Biochemist: The target is a carboxypeptidase family protein from Pedobacter: MKKLSIQFLAAVGLMAGLFAFQSAKDGAIQGTVVPAEGASVVMAISGRDTVRAEINTGAFMLSKVKPGTYTVWFKGIAPYKDTSVEAVAVVEGSTTDVGAVKLLQ

The starting nanobody, numbered sequentially rather than by an antibody scheme, is: QVQLVESGGGLVQAGDSLRLSCAASGRNIDDYPMGWFRQAPGKERERVASILWFIDRTDYADSVKGRFTISRDNAKRTLYLQMNTLKPEDTAVYYCAAQDGNEWTYWGQGTQVTVSS

Computed backbone of the complex, before any changes:
């Protein structure tokens, strides 16, 4: 009987233990702004939790967002004012799409 | 690229006030949530106060509410922490930070605040 089998079992156990401690699940928020060049930054806010992203060609993705209910703010570029979308629900493992957000002047 | 530099720390007596400053530079610095954190010896870093760029939204740790005030001067690109009624428990290195994504990504090097009895 060969001792190599015992060594392989021990190594597998250690690797499995390490991977068991790495996971947590968040959600995400995505959407667009209209016009595409009207805002440069988006921020989701819920209590003390905030997530910020830049808006690229009118599209955005807020990643690693803790589950909860958020107000999503868009920082307007003149002449567009700041705009918000309220009551945005984020659920673990899901992406919430707020659709196309029409920016205010 | 955001750079943050704290100043204004020092040694003070319990009951004194102190004002910390954080000079901020970098592209779109006015767009970042900003905050003050502190770390006492042997303890984890904790958020003391935070402020958002365009809405009048501030947040404070329970231990400093009513005593500390965060504020921002966008024209000078400076974040402030006014610390009143200081206690020995406020002794720590204080850090200025800015958030990108869901993480506090940009940090200053810290300024020491020591409050003696």
């Amino acid at each position: 009987m060969k001792k190599l089998s015992i060594q392989f079992l021990a190594a597998v156990g250690l690797m499995a233990g390490l991977f068991a401690f790495q996971s947590a699940k968040d959600g995400a928020i995505q959407g667009t702004v209209v016009p595409a060049e009207g805002a440069s930054v988006v921020m989701a806010i819920s209590g003390r939790d905030t997530v910020r992203a830049e808006i690229n060609t009118g599209a955005f993705m807020l990643s690693k967002v803790k589950p909860g209910t958020y107000t999503v703010w868009f920082k307007g570029i003149a002449p567009y004012k700041d705009t918000s979308v309220e009551a945005v629900a984020v659920v673990e493992g899901s992406t919430t799409d707020v659709g196309a957000v029409k920016l205010l002047q | 690229q955001v750079q943050l530099v704290e100043s204004g720390g020092g040694l003070v007596q319990a009951g004194d006030s102190l004002r910390l400053s954080c000079a901020a530079s970098g592209r779109n610095i006015d767009d970042y949530p900003m905050g003050w954190f502190r770390q006492a010896p042997g303890k984890e870093r904790e958020r003391v106060a935070s402020i958002l760029w365009f809405i009048d939204r501030t947040d404070y740790a329970d231990s400093v509410k009513g005593r500390f005030t965060i504020s921002r001067d966008n024209a000078k690109r400076t974040l402030y922490l006014q610390m009143n009624t200081l206690k020995p428990e406020d002794t720590a290195v204080y850090y200025c930070a800015a958030q990108d994504g869901n993480e506090w990504t940009y940090w200053g090097q810290g300024t020491q605040v020591t409050v003696s009895s």

How does it sit?

Structural biologist: Structures and binding outcomes here are all computed, not measured. The nanobody lies across the target's strands. Its CDR2 rests on target Val41, Met43, Ile45 and Trp73, while its CDR3 runs along target Thr50 to Arg52. Binder Asp31, Asp59 and Asp100 form salt bridges with target Lys75, Arg48 and Arg52, respectively.

Biochemist: Should I worry that swapping asparagine 28 to aspartate and proline 33 to glutamate might wreck binding?

Structural biologist: No, predicted binding improves greatly, and this becomes the baseline. In CDR1, Glu33 trades proline's packing on target Met43 for a hydrogen bond to target Thr50. Asp28 has no lasting contact, but binder Asp30 gains a salt bridge to target Lys75. Extra negative charge may suit this basic surface, though neither swap is tested alone.

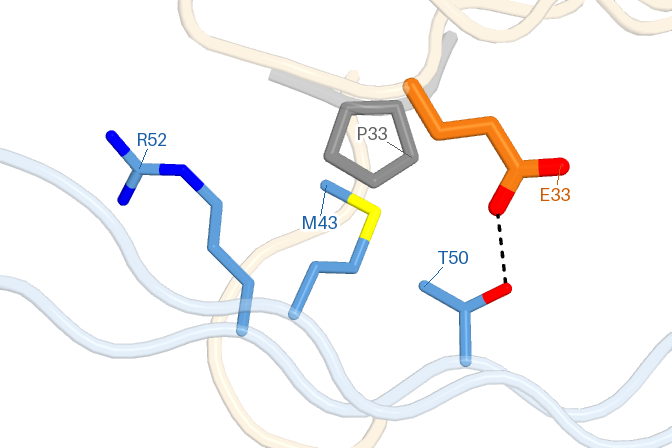
Proline 33 to glutamate near Met43, Thr50 and Arg52, with the old side chain gray, the new one orange and target residues blue. These views use one predicted model apiece and draw its polar contacts as dashes; some don't hold up in repeat predictions, and the text doesn't count them.

Biochemist: Would aspartate 59 to tyrosine with aspartate 100 to alanine bind less well than the baseline?

Structural biologist: Yes, far less well by prediction, with no reliable pose. Neither replacement carries the charge that pairs with target Arg48 or Arg52, which may explain it.

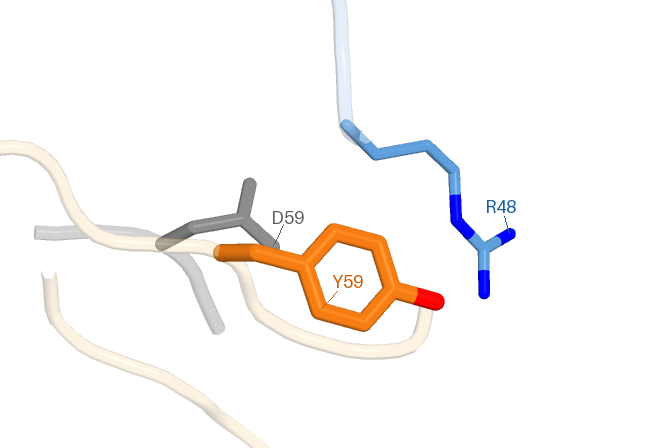
Aspartate 59 to tyrosine beside target Arg48.

Biochemist: True or false: phenylalanine 54 to glutamine with aspartate 100 to alanine loosens binding.

Structural biologist: True, the predicted loss is large. In CDR2, Gln54 keeps phenylalanine's contact with target Met43 but loses Trp73, and Ala100 gives up the bridge to target Arg52. The nanobody shifts, and its Asp30 and Asp31 both let go of target Lys75.

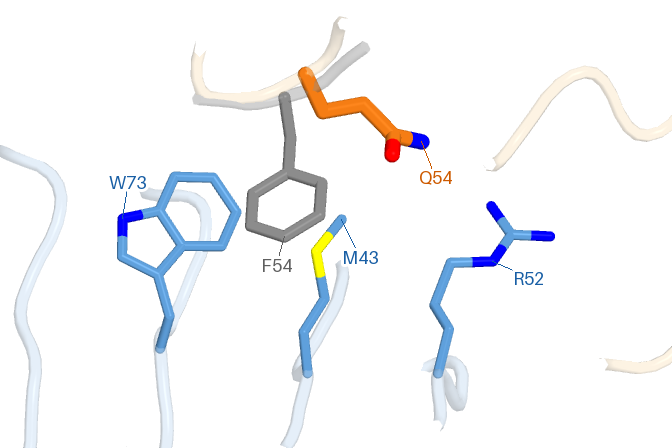
Phenylalanine 54 to glutamine near target Met43, Arg52 and Trp73, with the old binder laid onto the new pose.

Biochemist: Is aspartate 31 to glutamate, phenylalanine 54 to leucine and isoleucine 55 to phenylalanine worth synthesizing for tighter binding?

Structural biologist: No, it is expected to bind much worse. The longer Glu31 bridges to target Arg52 instead of Lys75 and approaches the like charge of target Glu54. Leu54 and Phe55 both touch target Trp73, but Leu54 misses Met43. Keeping a charge may not suffice when its reach changes.

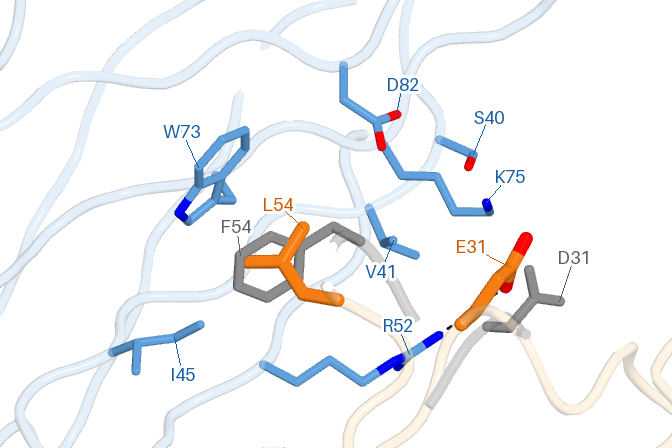
Aspartate 31 to glutamate and phenylalanine 54 to leucine near target Arg52, Trp73 and Lys75.

Biochemist: What is the expected effect of isoleucine 29 to leucine, arginine 57 to lysine and threonine 105 to alanine?

Structural biologist: Binding is expected to improve, and all three join the baseline. Lys57 lies against target Ile45, where arginine hydrogen-bonds to the backbone of target Gly47. Binder Phe54 gains contact with target Asp82, though binder Asp30 loses its bridge. Positions 29 and 105 have no stable contact before or after, so their share is unclear.

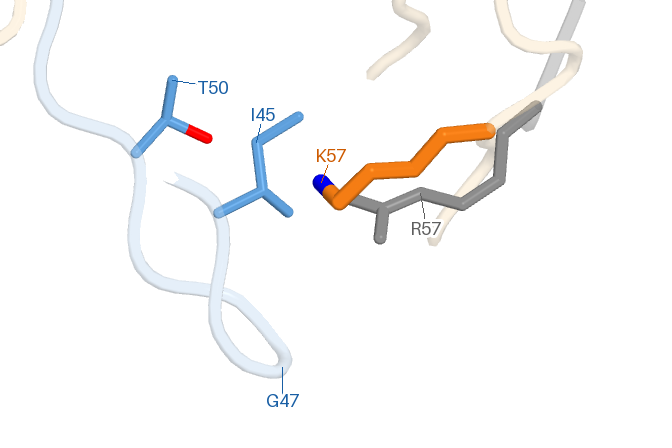
Arginine 57 to lysine near target Ile45, Gly47 and Thr50.

Biochemist: What would aspartate 31 to asparagine, phenylalanine 54 to asparagine and glycine 101 to isoleucine do?

Structural biologist: Probably weaken binding severely, with no trustworthy placement. The swaps remove the charge facing target Lys75 and the ring on target Trp73. Isoleucine might also crowd the spot where binder Gly101 pairs backbone to backbone with target Arg52.

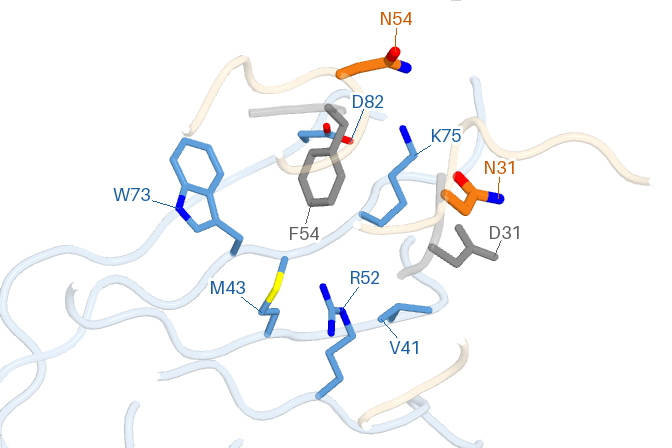
Aspartate 31 and phenylalanine 54, each to asparagine, near target Arg52, Trp73 and Lys75.

Biochemist: Should I fear leucine 52 to glycine, glutamine 99 to asparagine and asparagine 102 to isoleucine?

Structural biologist: Yes, predicted binding falls sharply, and the pose is uncertain. Glycine has no side chain to cover target Met43, the shorter Asn99 may not reach target Thr50's backbone, and Ile102 changes the group lying against target Val51 and Lys64. Any could be responsible.

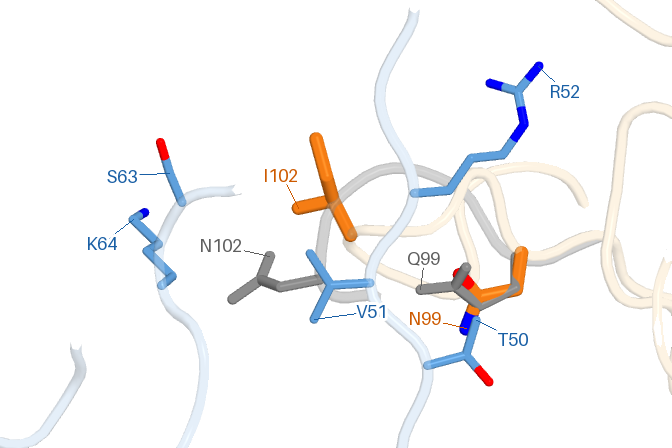
Asparagine 102 to isoleucine and glutamine 99 to asparagine near target Thr50, Val51 and Lys64, with the variant laid onto the earlier pose.

Biochemist: Would phenylalanine 54 to aspartate with asparagine 102 to methionine bind less well?

Structural biologist: Yes, much less well in the prediction, which finds no convincing pose. Aspartate would put a short negative group where the ring meets target Met43, Trp73 and the acidic Asp82, a plausible mismatch. The effect of Met102 can't be separated.

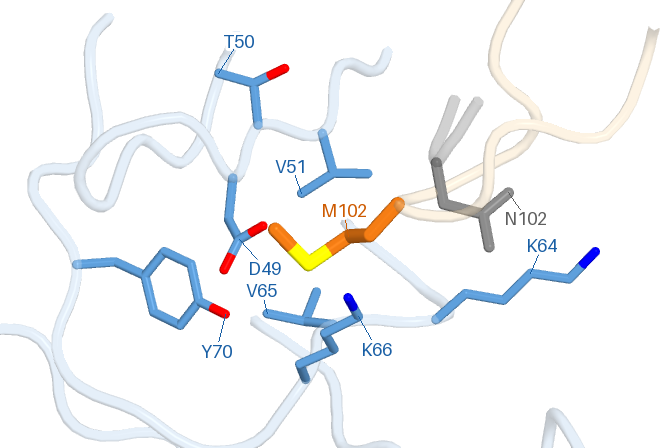
Asparagine 102 to methionine near target Val51 and Lys64.

Biochemist: True or false: aspartate 59 to serine, aspartate 100 to glutamate and glycine 101 to glutamate loosen binding.

Structural biologist: True, by a wide predicted margin, without a dependable pose. Serine cannot form the salt bridge to target Arg48, and two glutamates may fit poorly where binder Asp100 and Gly101 hold target Arg52. More negative charge is no guarantee.

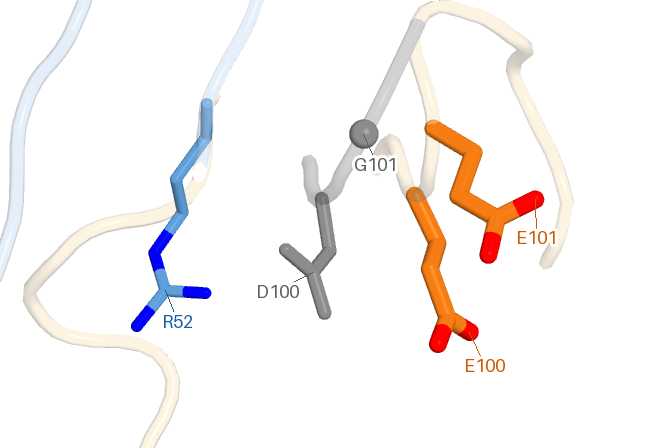
Glycine 101 and aspartate 100, each to glutamate, beside target Arg52.

Biochemist: Is tyrosine 32 to leucine, glutamate 33 to proline and asparagine 102 to serine worth making?

Structural biologist: No, it probably binds far worse, and its placement is unresolved. The swaps remove the ring against target Arg52 and the side chain bonding to target Thr50, and shorten the one beside target Val51. Proline is tolerated in the starting pose, so the reversion may not be the whole explanation.

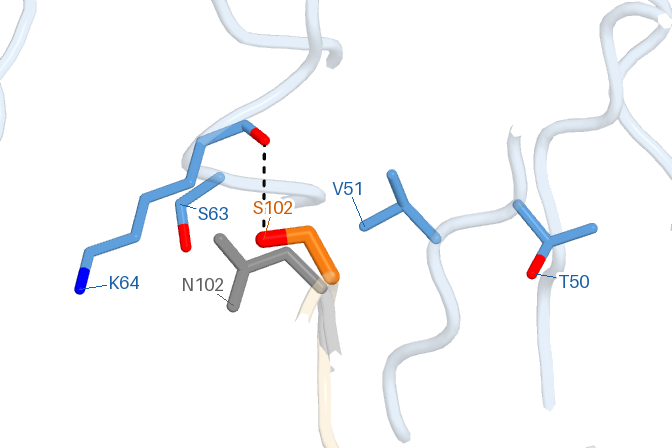
Asparagine 102 to serine near target Val51, Ser63 and Lys64.

Biochemist: What effect should aspartate 31 to tryptophan with asparagine 102 to tyrosine have?

Structural biologist: It is expected to diminish binding greatly. Trp31 spreads over target Val41, Met43, Trp73 and their neighbors but forfeits the salt bridge to target Lys75, which binder Asp28 picks up. Tyr102 only grazes target Val51 and Lys64, where asparagine rests against them. Broader contact need not mean a better fit.

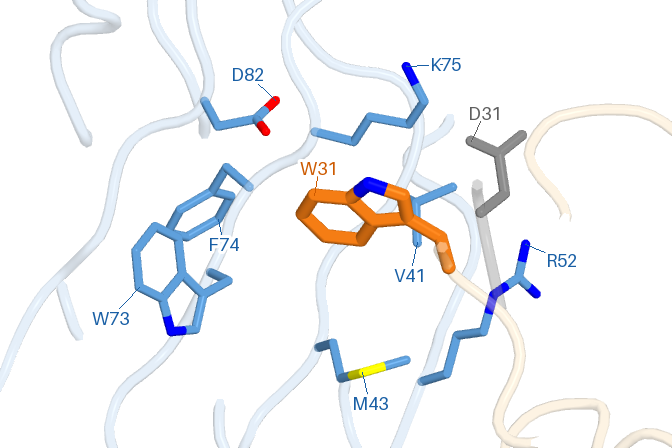
Aspartate 31 to tryptophan near target Val41, Met43, Trp73 and Lys75.

Biochemist: What do you expect from isoleucine 55 to tyrosine with lysine 57 to tyrosine?

Structural biologist: Probably much weaker binding. Tyr55 still meets target Trp73, and Tyr57 keeps target Ile45 while adding a hydrogen bond to Gly47's backbone. Yet binder Arg27 and Asp31 lose their bridges to target Glu54 and Lys75. Perhaps the rings disturb how CDR1 sits.

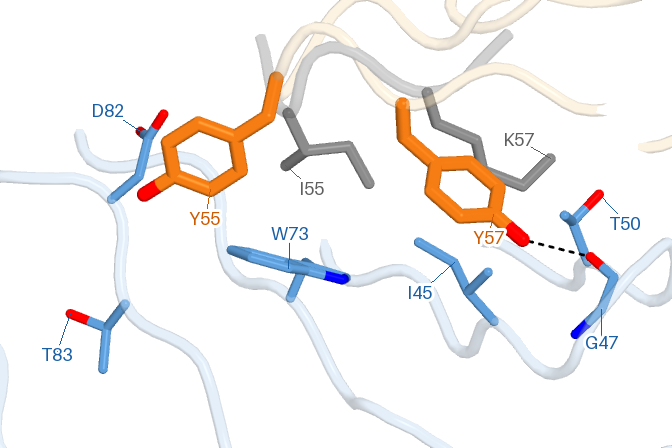
Lysine 57 and isoleucine 55, each to tyrosine, near target Ile45, Gly47 and Trp73.

Biochemist: Should I worry about phenylalanine 54 to arginine with isoleucine 55 to methionine?

Structural biologist: No, predicted binding is about the same, so the baseline stays. Arg54 keeps contact with target Trp73 and bridges to Asp82, though it sits near the positive Lys75 and leaves Met43. The flexible Met55 extends from target Trp73 onto Met43 and Ile45, possibly compensating.

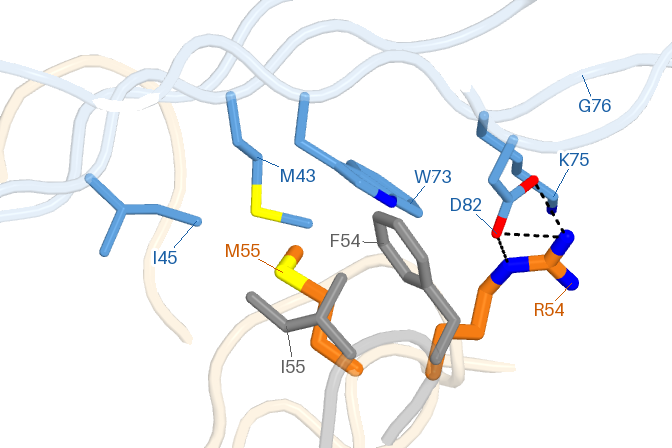
Phenylalanine 54 to arginine and isoleucine 55 to methionine near target Met43, Trp73 and Asp82.

Biochemist: Would leucine 52 to isoleucine with aspartate 56 to glycine bind less well?

Structural biologist: No, it is predicted to bind better, and both swaps enter the baseline. Ile52 touches target Ile45 as well as Met43, so its branching may suit this hydrophobic patch. Position 56 has no lasting contact either way, but glycine could help the loop settle: binder Phe54 now reaches target Phe74, and binder Lys57 bonds to target Gly47's backbone.

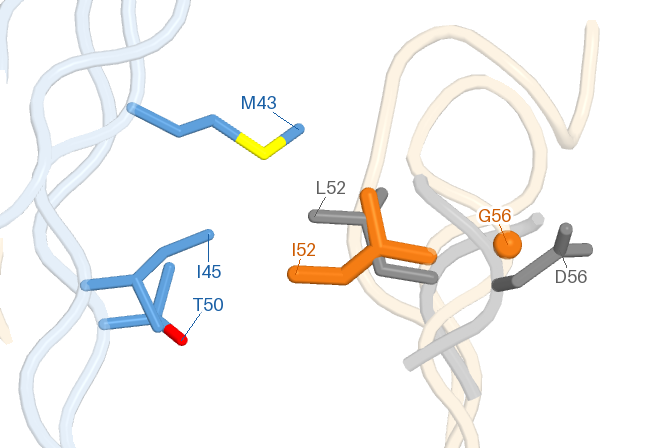
Leucine 52 to isoleucine and aspartate 56 to glycine near target Met43, Ile45 and Thr50.

Biochemist: True or false: phenylalanine 54 to tryptophan with aspartate 59 to methionine loosens binding.

Structural biologist: True, predicted binding is weaker. Trp54 keeps most of phenylalanine's contacts but loses target Met43. Met59 lies against target Arg48 and Thr50 without aspartate's salt bridge, and binder Asp31 switches its bridge from target Lys75 to Arg52. The new packing apparently fails to repay those losses.

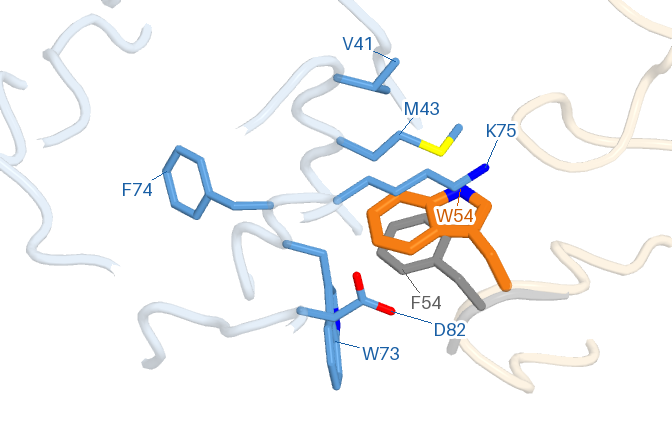
Phenylalanine 54 to tryptophan near target Met43, Trp73, Lys75 and Asp82.

Biochemist: Is aspartate 30 to glycine, aspartate 31 to alanine and lysine 57 to arginine worth synthesizing?

Structural biologist: No, it probably binds far worse, and no credible pose emerges. Asp30 only brushes target Lys75, and Arg57 is accommodated in earlier baselines, so I suspect the loss of Asp31's bridge to that lysine, without proof.

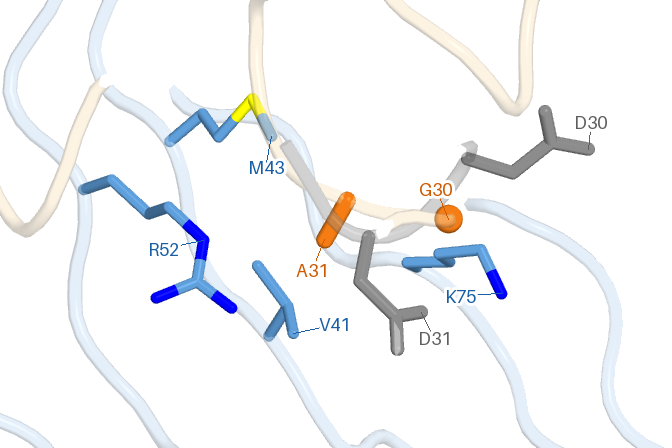
Aspartate 31 to alanine and aspartate 30 to glycine near target Arg52 and Lys75, with the variant laid onto the earlier pose.

Biochemist: What is the expected effect of arginine 27 to leucine with isoleucine 55 to phenylalanine?

Structural biologist: A large drop in predicted binding, with the pose in doubt. Leucine cannot keep arginine's bridge to target Glu54, and a ring may fit poorly where isoleucine meets target Trp73, as other rounds with an aromatic residue there also suggest.

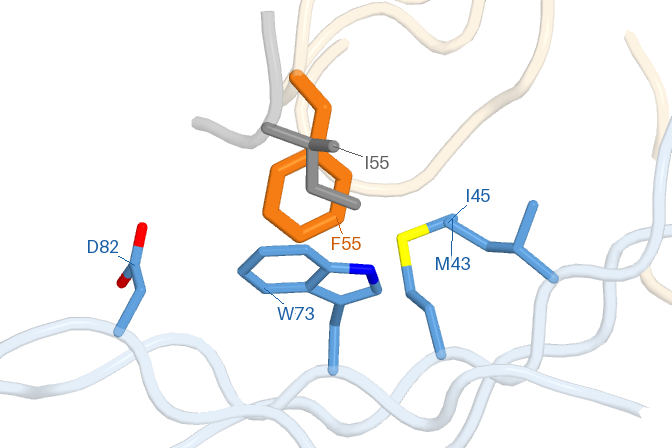
Isoleucine 55 to phenylalanine near target Met43, Ile45 and Trp73.

Biochemist: Which design comes out best?

Structural biologist: The baseline carrying Asp28, Leu29, Glu33, Ile52, Gly56, Lys57 and Ala105. It has a confidently modelled interface and is predicted to bind far better than the start: QVQLVESGGGLVQAGDSLRLSCAASGRDLDDYEMGWFRQAPGKERERVASIIWFIGKTDYADSVKGRFTISRDNAKRTLYLQMNTLKPEDTAVYYCAAQDGNEWAYWGQGTQVTVSS

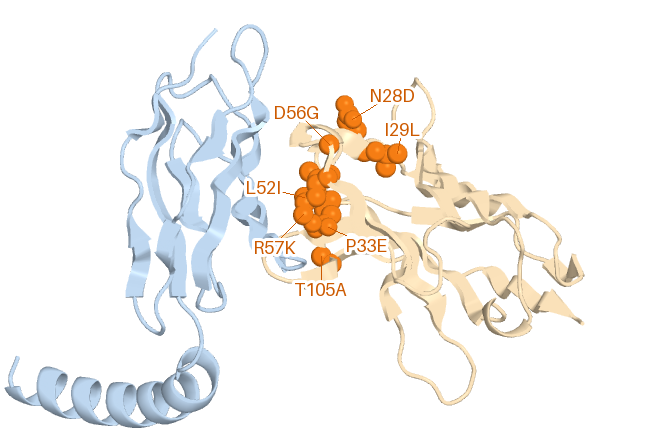
The final complex, with the target pale blue, the binder pale orange and side chains that differ from the start as orange spheres.

Biochemist: So what does this target want from a binder?

Structural biologist: Every round combines swaps, so individual preferences are inferences. The predictions favor a hydrophobic CDR2, with binder Ile52, Phe54 and Ile55 covering target Met43, Ile45 and Trp73, and binder Lys57 alongside. Arginine at 54 with methionine at 55 looks a comparable alternative.

Around that patch, they favor precisely placed charges: binder Asp31 for target Lys75, Asp59 for target Arg48, Asp100 for target Arg52 and Arg27 for target Glu54. Binder Glu33 and Gln99 supply hydrogen bonds to target Thr50, Tyr32 and Gly101 hold target Arg52 by ring and backbone, and Asn102 rests against target Val51 and Lys64.

They argue against neutralizing those binder charges, lengthening Asp31 or Asp100, shrinking Phe54, putting a ring at 55, or replacing Gly101 or Asn102.